# Mutating a nanobody against thioredoxin

The target was thioredoxin from Bacillales.

Target sequence: MKSIVSFAEWNELVEQEKQFLLFVKSENCSVCDGLLPQVEALGKDYPFPFYKMNVTETPEIAGQLSLFSAPVVLLFNNGKEYARFARFVQMGELKRRMDELVEWGNENV

Starting nanobody, numbered sequentially along the chain: QLQLVESGGGLVQAGGSMRLSCAASRNIRIVVAGWHRQAPGKQRELVAKIFGDSTKYADSVKGRFTISRDNTKNTVYLQMNSLKVEDTAVYYCAALFSGSSQTYWGQGTQVTVSS

Structure prediction before any mutation:
Amino acid sequence: MKSIVSFAEWNELVEQEKQFLLFVKSENCSVCDGLLPQVEALGKDYPFPFYKMNVTETPEIAGQLSLFSAPVVLLFNNGKEYARFARFVQMGELKRRMDELVEWGNENV
Amino acid sequence: QLQLVESGGGLVQAGGSMRLSCAASRNIRIVVAGWHRQAPGKQRELVAKIFGDSTKYADSVKGRFTISRDNTKNTVYLQMNSLKVEDTAVYYCAALFSGSSQTYWGQGTQVTVSS
């Protein structure tokens, strides 16, 4: 899972990637540490990249996305936020919304 | 270089069966796959598609064709039963790999059904 560490990287990602997942964490977050491996394990089953970021390293991104807590899992489609999961992330619901993105994104397959 | 490699095509009599295979040239997981076909003088059409446990089929092949996947071999199959002369076409596999939204296409394999 690739880290986003600058606002420039973030702007490039939003403009160029058709679909992606963003895992948002903070320093000293035991809930984040427990959730991250579960989300990361999904990556092999989905045809879009997963990224992570630490809000304390990138306050401009946190402000732009209105990130008030961690963990947050975001799904993006065509540069726009498609779904947001905060705090207690139900893996079943996350997978359901990720499956929706695949159906929208693979009409040529 | 990452490629999709099709195999299993050839000549078969009407009423017969044939299985096509589509494998990645590298150890990268196929996540979404589709079989398409193009008959002479016709447009390419979707035949079957698979993602996870979800499958879709063209009406013309429902009940006769089955798409399946073996994740341990990173290979997608099309089992074709009760073949008709109208199934004669070049068959192409298309896929999305893990972590990428880029579509890859195979070179195609000829299927010829004789009466």
């Amino acid at each position: 899972m690739k880290s986003i560490v600058s606002f420039a990287e973030w702007n490039e990602l939003v403009e160029q990637e058709k679909q992606f997942l963003l895992f948002v964490k903070s320093e000293n977050c035991s809930v984040c540490d427990g959730l991250l491996p579960q989300v990361e394990a999904l990556g092999k089953d989905y045809p879009f990249p997963f990224y992570k970021m630490n809000v304390t390293e990138t306050p401009e991104i946190a402000g732009q996305l209105s990130l008030f807590s961690a963990p947050v899992v975001l799904l993006f489609n065509n540069g726009k936020e498609y779904a947001r999961f905060a705090r207690f992330v139900q893996m079943g619901e996350l997978k359901r919304r990720m499956d929706e993105l695949v159906e929208w994104g693979n009409e040529n397959v | 270089q990452l490629q999709l490699v099709e195999s299993g095509g050839g000549l078969v009599q009407a009423g017969g069966s044939m299985r096509l295979s589509c494998a990645a040239s590298r150890n990268i997981r196929i996540v979404v796959a589709g079989w398409h076909r193009q008959a002479p003088g016709k447009q390419r059409e979707l035949v079957a598609k698979i993602f996870g446990d979800s499958t879709k089929y063209a009406d013309s092949v429902k009940g006769r064709f089955t798409i399946s996947r073996d994740n341990t071999k990173n290979t997608v199959y099309l089992q074709m039963n009760s073949l008709k002369v109208e199934d004669t076409a070049v068959y192409y596999c298309a896929a999305l790999f893990s972590g990428s939204s880029q579509t890859y296409w195979g070179q195609g394999t000829q299927v010829t059904v004789s009466s």

All structures and outcomes here were predicted by a model, not measured, and real binding may differ.

## Step 1: L96->W and S100->L

With L96->W and S100->L in CDR3, the nanobody scored far below the starting design, and both mutations were dropped. L96 had rested against target P47, N106 and V109, while S100 only grazed P47 and F48. The variant could not be placed reliably. Tryptophan may have been too bulky, but neither mutation was tested alone.

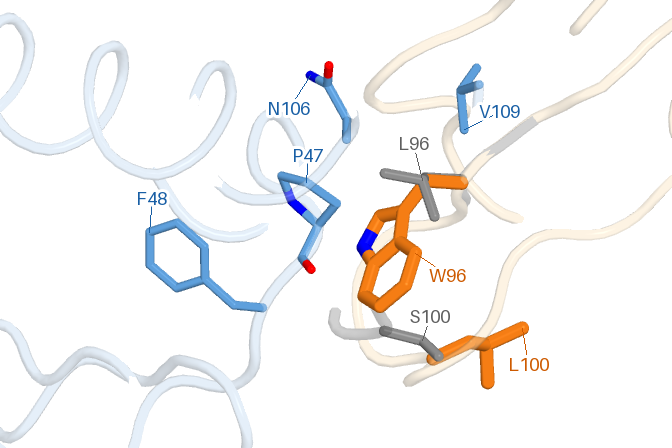
L96->W and S100->L overlaid on the earlier pose near target P47, F48, N106 and V109, with old side chains gray, new ones orange and target residues blue. These views use one predicted model apiece and draw its polar contacts as dashes; a bond that most other predictions lack is treated as absent in the text.

## Step 2: S100->N

Computed binding went up with S100->N, giving a new best design so far. Like serine, asparagine only brushed target P47 and F48, so the contacts did not explain the gain.

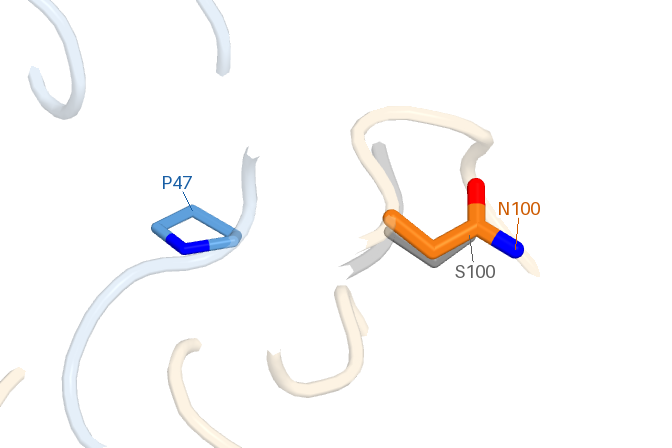
S100->N beside target P47.

## Step 3: A33->Y

A33->Y in CDR1 scored below the best design so far and was discarded. Both side chains made only marginal contact with target V109, but their neighbors shifted. Despite some new contacts elsewhere, binder V32 lost its packing on target N106, K49 lost a hydrogen bond to it, and binder A94 came away from V109. The large ring may have crowded these neighbors.

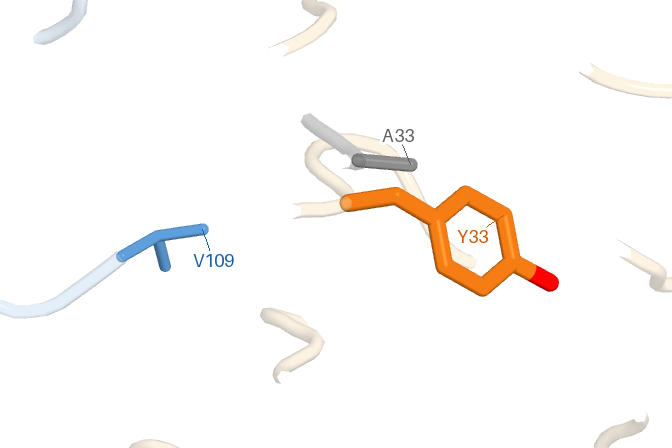
A33->Y beside target V109.

## Step 4: V31->N

V31->N sent computed binding sharply down and was not kept. This CDR1 valine had nestled against target D45, Y46 and P47, and the variant gave no dependable complex. The tyrosine and proline rings probably suited a nonpolar partner better than an amide.

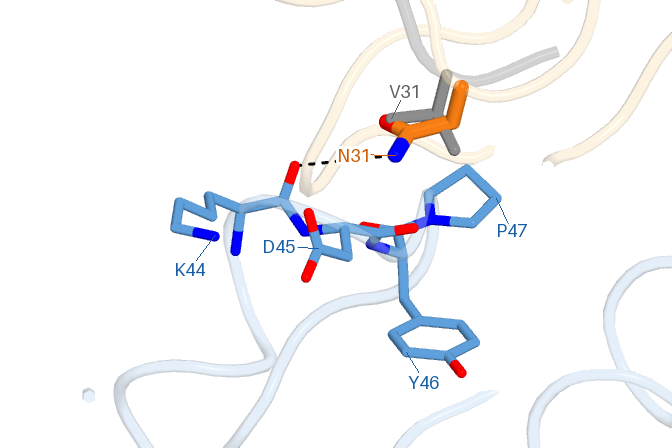
V31->N with target K44, D45, Y46 and P47.

## Step 5: F97->A

F97->A in CDR3 scored about level with the best design so far, which retained F97. Either residue only skimmed target Y46 and P47, suggesting that the ring contributed little. Added contacts from binder R29 to target K44 and binder K49 to target N106 brought no net benefit.

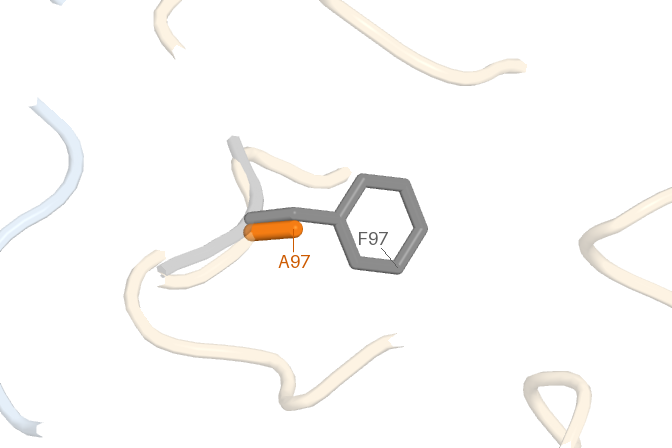
F97->A, with no target residue near enough to draw.

## Step 6: S98->K

Computed binding went down with S98->K, so serine stayed. In CDR3, S98 had hydrogen-bonded to the backbone of target G43 and K44. Lysine lay against both residues without making those bonds, a loss that new backbone bonds elsewhere apparently did not repay.

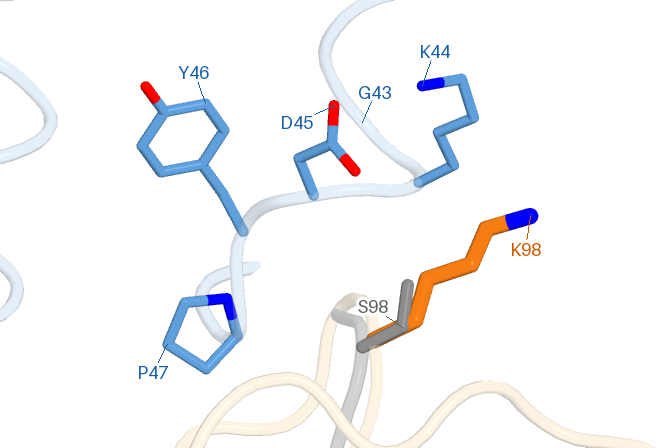
S98->K with the target stretch from G43 to P47.

## Step 7: S98->H

S98->H also scored below the best design so far and was set aside. Histidine still leaned on target K44 but lost the bonds to the G43 and K44 backbone, while binder V31 and S101 lost contacts with target P47. Both replacements pointed to a need for a small hydroxyl-bearing side chain here.

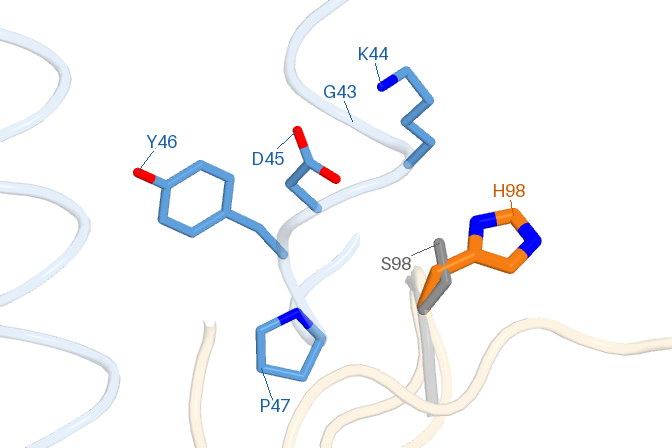
S98->H with the target stretch from G43 to P47.

## Step 8: F97->D

With F97->D, computed binding dropped steeply, and the mutation was rejected. F97 had hardly met target Y46 and P47, yet the variant had no reliable binding position. Since alanine was tolerated, the likely trouble was aspartate itself, whose charge might have disturbed the loop or been repelled by this acidic part of the target.

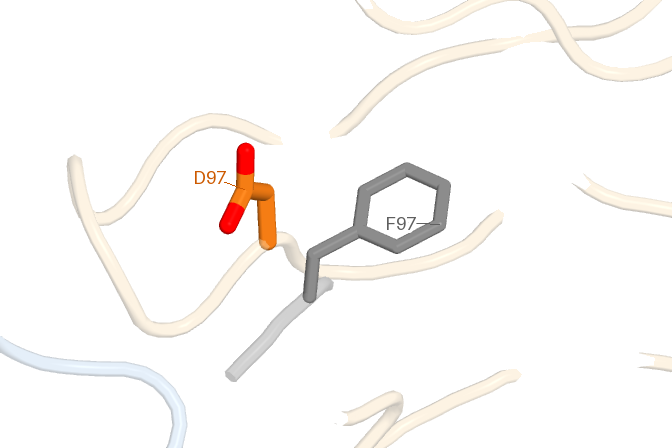
F97->D overlaid on the earlier pose, with no target residue near enough to draw.

## Step 9: V32->F and L96->I

The pair V32->F and L96->I scored far below the best design so far and was abandoned. Both original residues had pressed on target N106 and V109, and L96 also on P47. No trustworthy complex emerged afterward. Extra bulk or altered branching could have spoiled the fit, but their effects could not be separated.

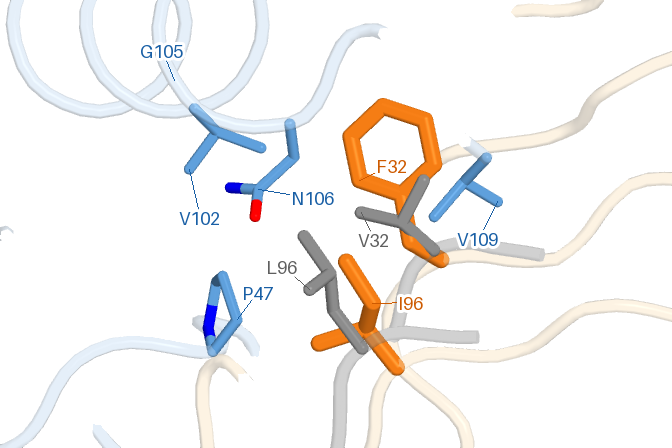
V32->F and L96->I with target P47, V102, G105, N106 and V109.

## Step 10: F51->L

F51->L in CDR2 took computed binding far down, so phenylalanine remained. Its ring had lain against target Y46, D99 and V102, whereas the leucine variant's placement was uncertain. Hydrophobicity alone seemed insufficient, perhaps because spanning this patch took a broad, flat ring.

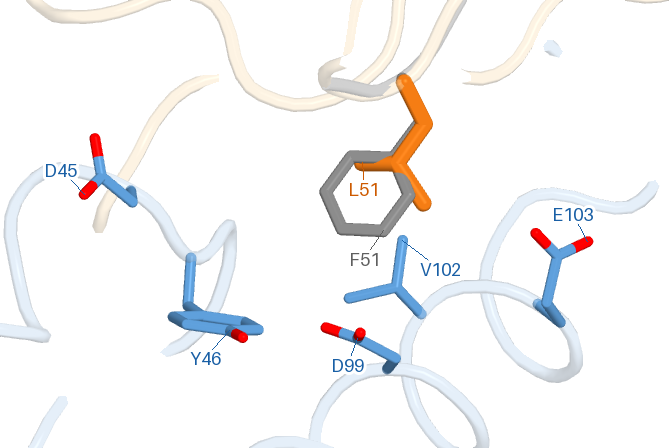
F51->L overlaid on the earlier pose near target D45, Y46, D99, V102 and E103.

## Step 11: A95->F

A95->F in CDR3 scored far below the best design so far and was dropped. Alanine had only just reached target V109, and the variant could not be positioned with confidence. That faint contact explained little, though there may have been no room for a ring.

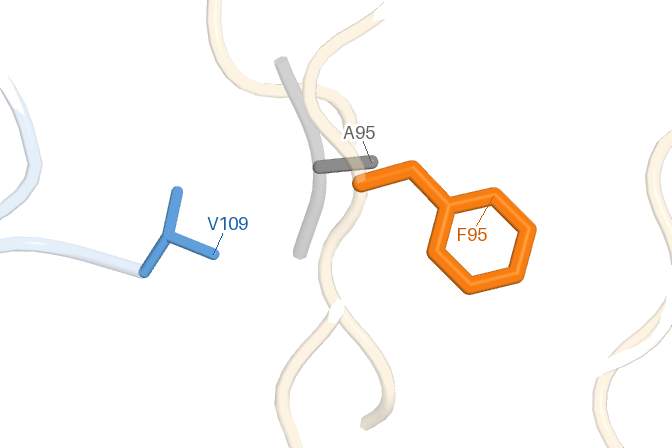
A95->F beside target V109.

## Step 12: G99->S

Computed binding went down sharply with G99->S, and glycine was retained. Serine preserved this CDR3 position's main-chain hydrogen bond with target Y46 and even added a bond to the G43 backbone. The contacts thus did not account for the loss. The loop may have needed backbone angles that glycine adopts most easily.

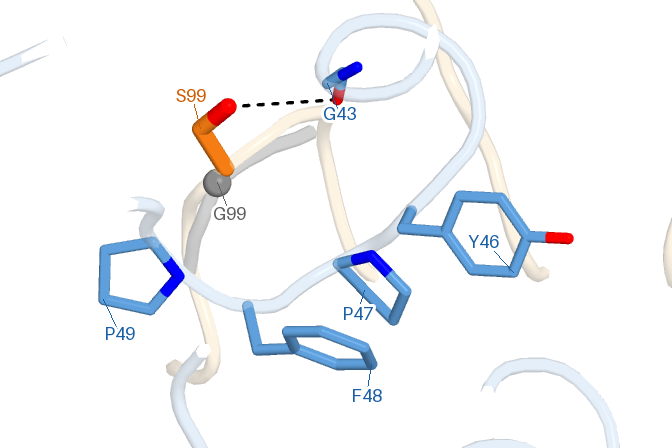
G99->S with target G43, Y46, P47, F48 and P49.

## Step 13: N100->M

N100->M scored below the best design so far and was not carried forward. Both residues made only glancing contact with target P47 and F48, leaving the cause unclear. A small polar residue may have suited this peripheral position better.

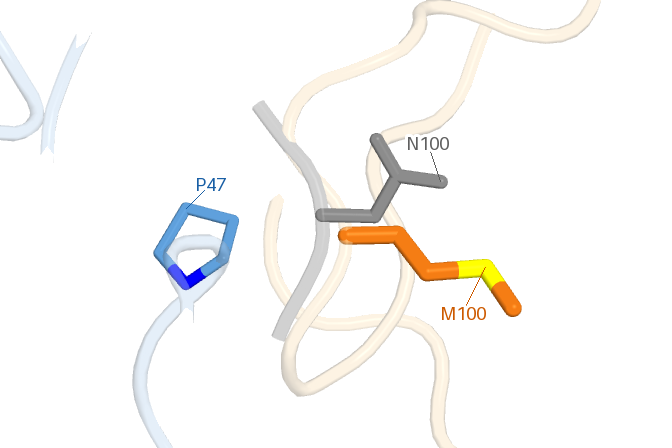
N100->M beside target P47.

## Step 14: S98->T and N100->S

Together, S98->T and N100->S moved computed binding up, and both were kept. T98 preserved the hydrogen bonds to the backbone of target G43 and K44 and the packing on K44, while position 100 still only brushed P47 and F48.

Restoring S100 undid step 2, leaving T98 as the sole difference from the start, so threonine accounted for the gain over that design. Its branched side chain may have held the hydroxyl more steadily.

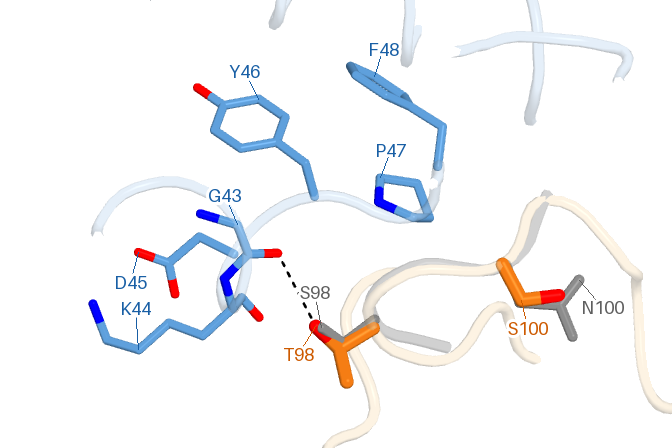
S98->T and N100->S with the target stretch from G43 to F48.

## Step 15: G99->I

G99->I scored far below the best design so far and was discarded. Glycine had bonded backbone to backbone with target Y46, but isoleucine yielded no credible arrangement. Taken with the serine result, this suggested that the position lacked the space or backbone geometry for a side chain.

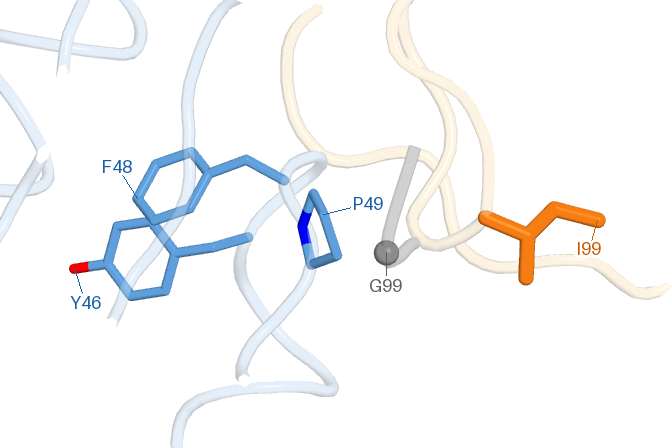
G99->I with target Y46, F48 and P49.

## Step 16: L96->N

Computed binding rose with L96->N, which joined the best design so far. Asparagine only lightly touched target P47, N106 and V109, where leucine had packed. Binder V32 now settled on target P47 and binder T103 on V109, although binder K49 lost hydrogen bonds to N106 and the V109 backbone. The smaller, polar residue may have let its neighbors fit better.

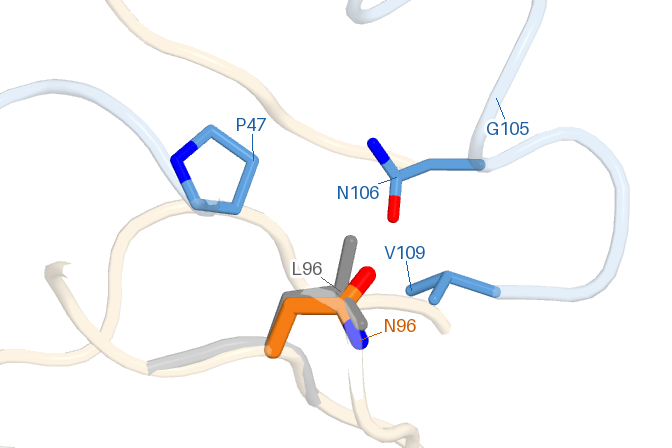
L96->N with target P47, G105, N106 and V109.

## Step 17: G52->K

G52->K in CDR2 scored above the best design so far and was adopted. Glycine had made no consistent contact, whereas lysine hydrogen-bonded to target Y46 and formed a salt bridge with D99. Its reach and positive charge probably added a polar anchor beside the patch covered by binder F51.

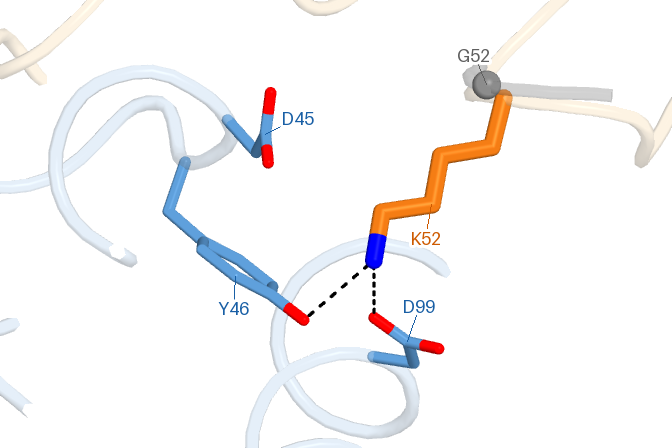
G52->K with target D45, Y46 and D99.

## Step 18: R29->I and S100->G

Combining R29->I with S100->G drove computed binding far down, and neither was kept. In CDR1, R29 had packed against target K44, bonded to its backbone and formed a salt bridge with D45. Isoleucine made no lasting contact, while position 100 still grazed P47 and F48. Losing arginine was the likelier cause, though glycine could also have loosened CDR3.

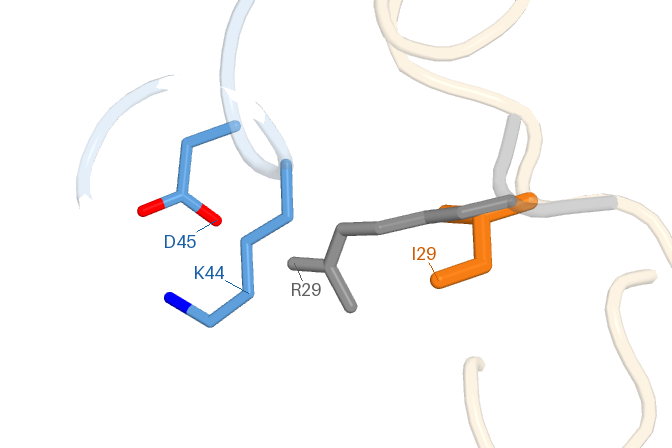
R29->I with target K44 and D45.

## The final design

The best design overall came from step 17. It carried G52->K, L96->N and S98->T, scored far above the start and had a confidently predicted interface.

Final sequence: QLQLVESGGGLVQAGGSMRLSCAASRNIRIVVAGWHRQAPGKQRELVAKIFKDSTKYADSVKGRFTISRDNTKNTVYLQMNSLKVEDTAVYYCAANFTGSSQTYWGQGTQVTVSS

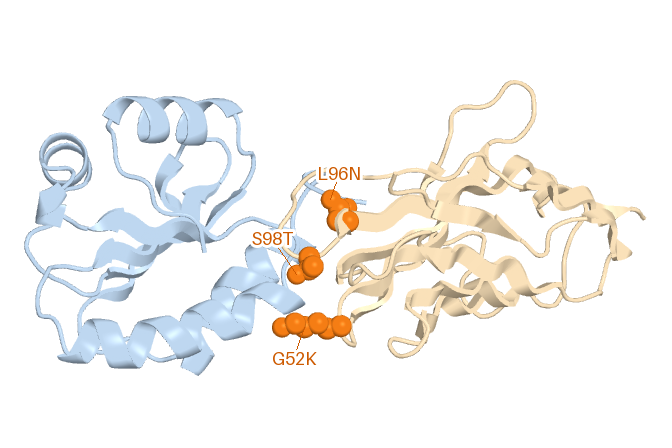
The final complex, with the target pale blue, the binder pale orange and side chains that differ from the start as orange spheres.

## What this target wanted from a binder

Along target G43 to P47, the predictions favored a CDR3 that hydrogen-bonded to the backbone. That meant a small hydroxyl side chain at 98, preferably threonine, glycine at 99, and the main chain of S101. Nonpolar packing came from binder V31 on target D45 to P47 and from aromatic F51 on target Y46, D99, V102 and E103.

Long, positive side chains were favored opposite the target's acids, with binder R29 facing D45 and K52 facing D99. At the target's tail, binder V32, A94 and T103 packed around V109. Asparagine was preferred to leucine at 96, and in the final model it lay against target N108 and bonded to the V109 backbone.

The predictions disfavored bulky residues at binder positions 33, 95 and 98, asparagine at 31, leucine at 51, aspartate at 97 and both replacements tried for G99. Even positions that scarcely touched the target could lower computed binding sharply when given extra bulk or charge.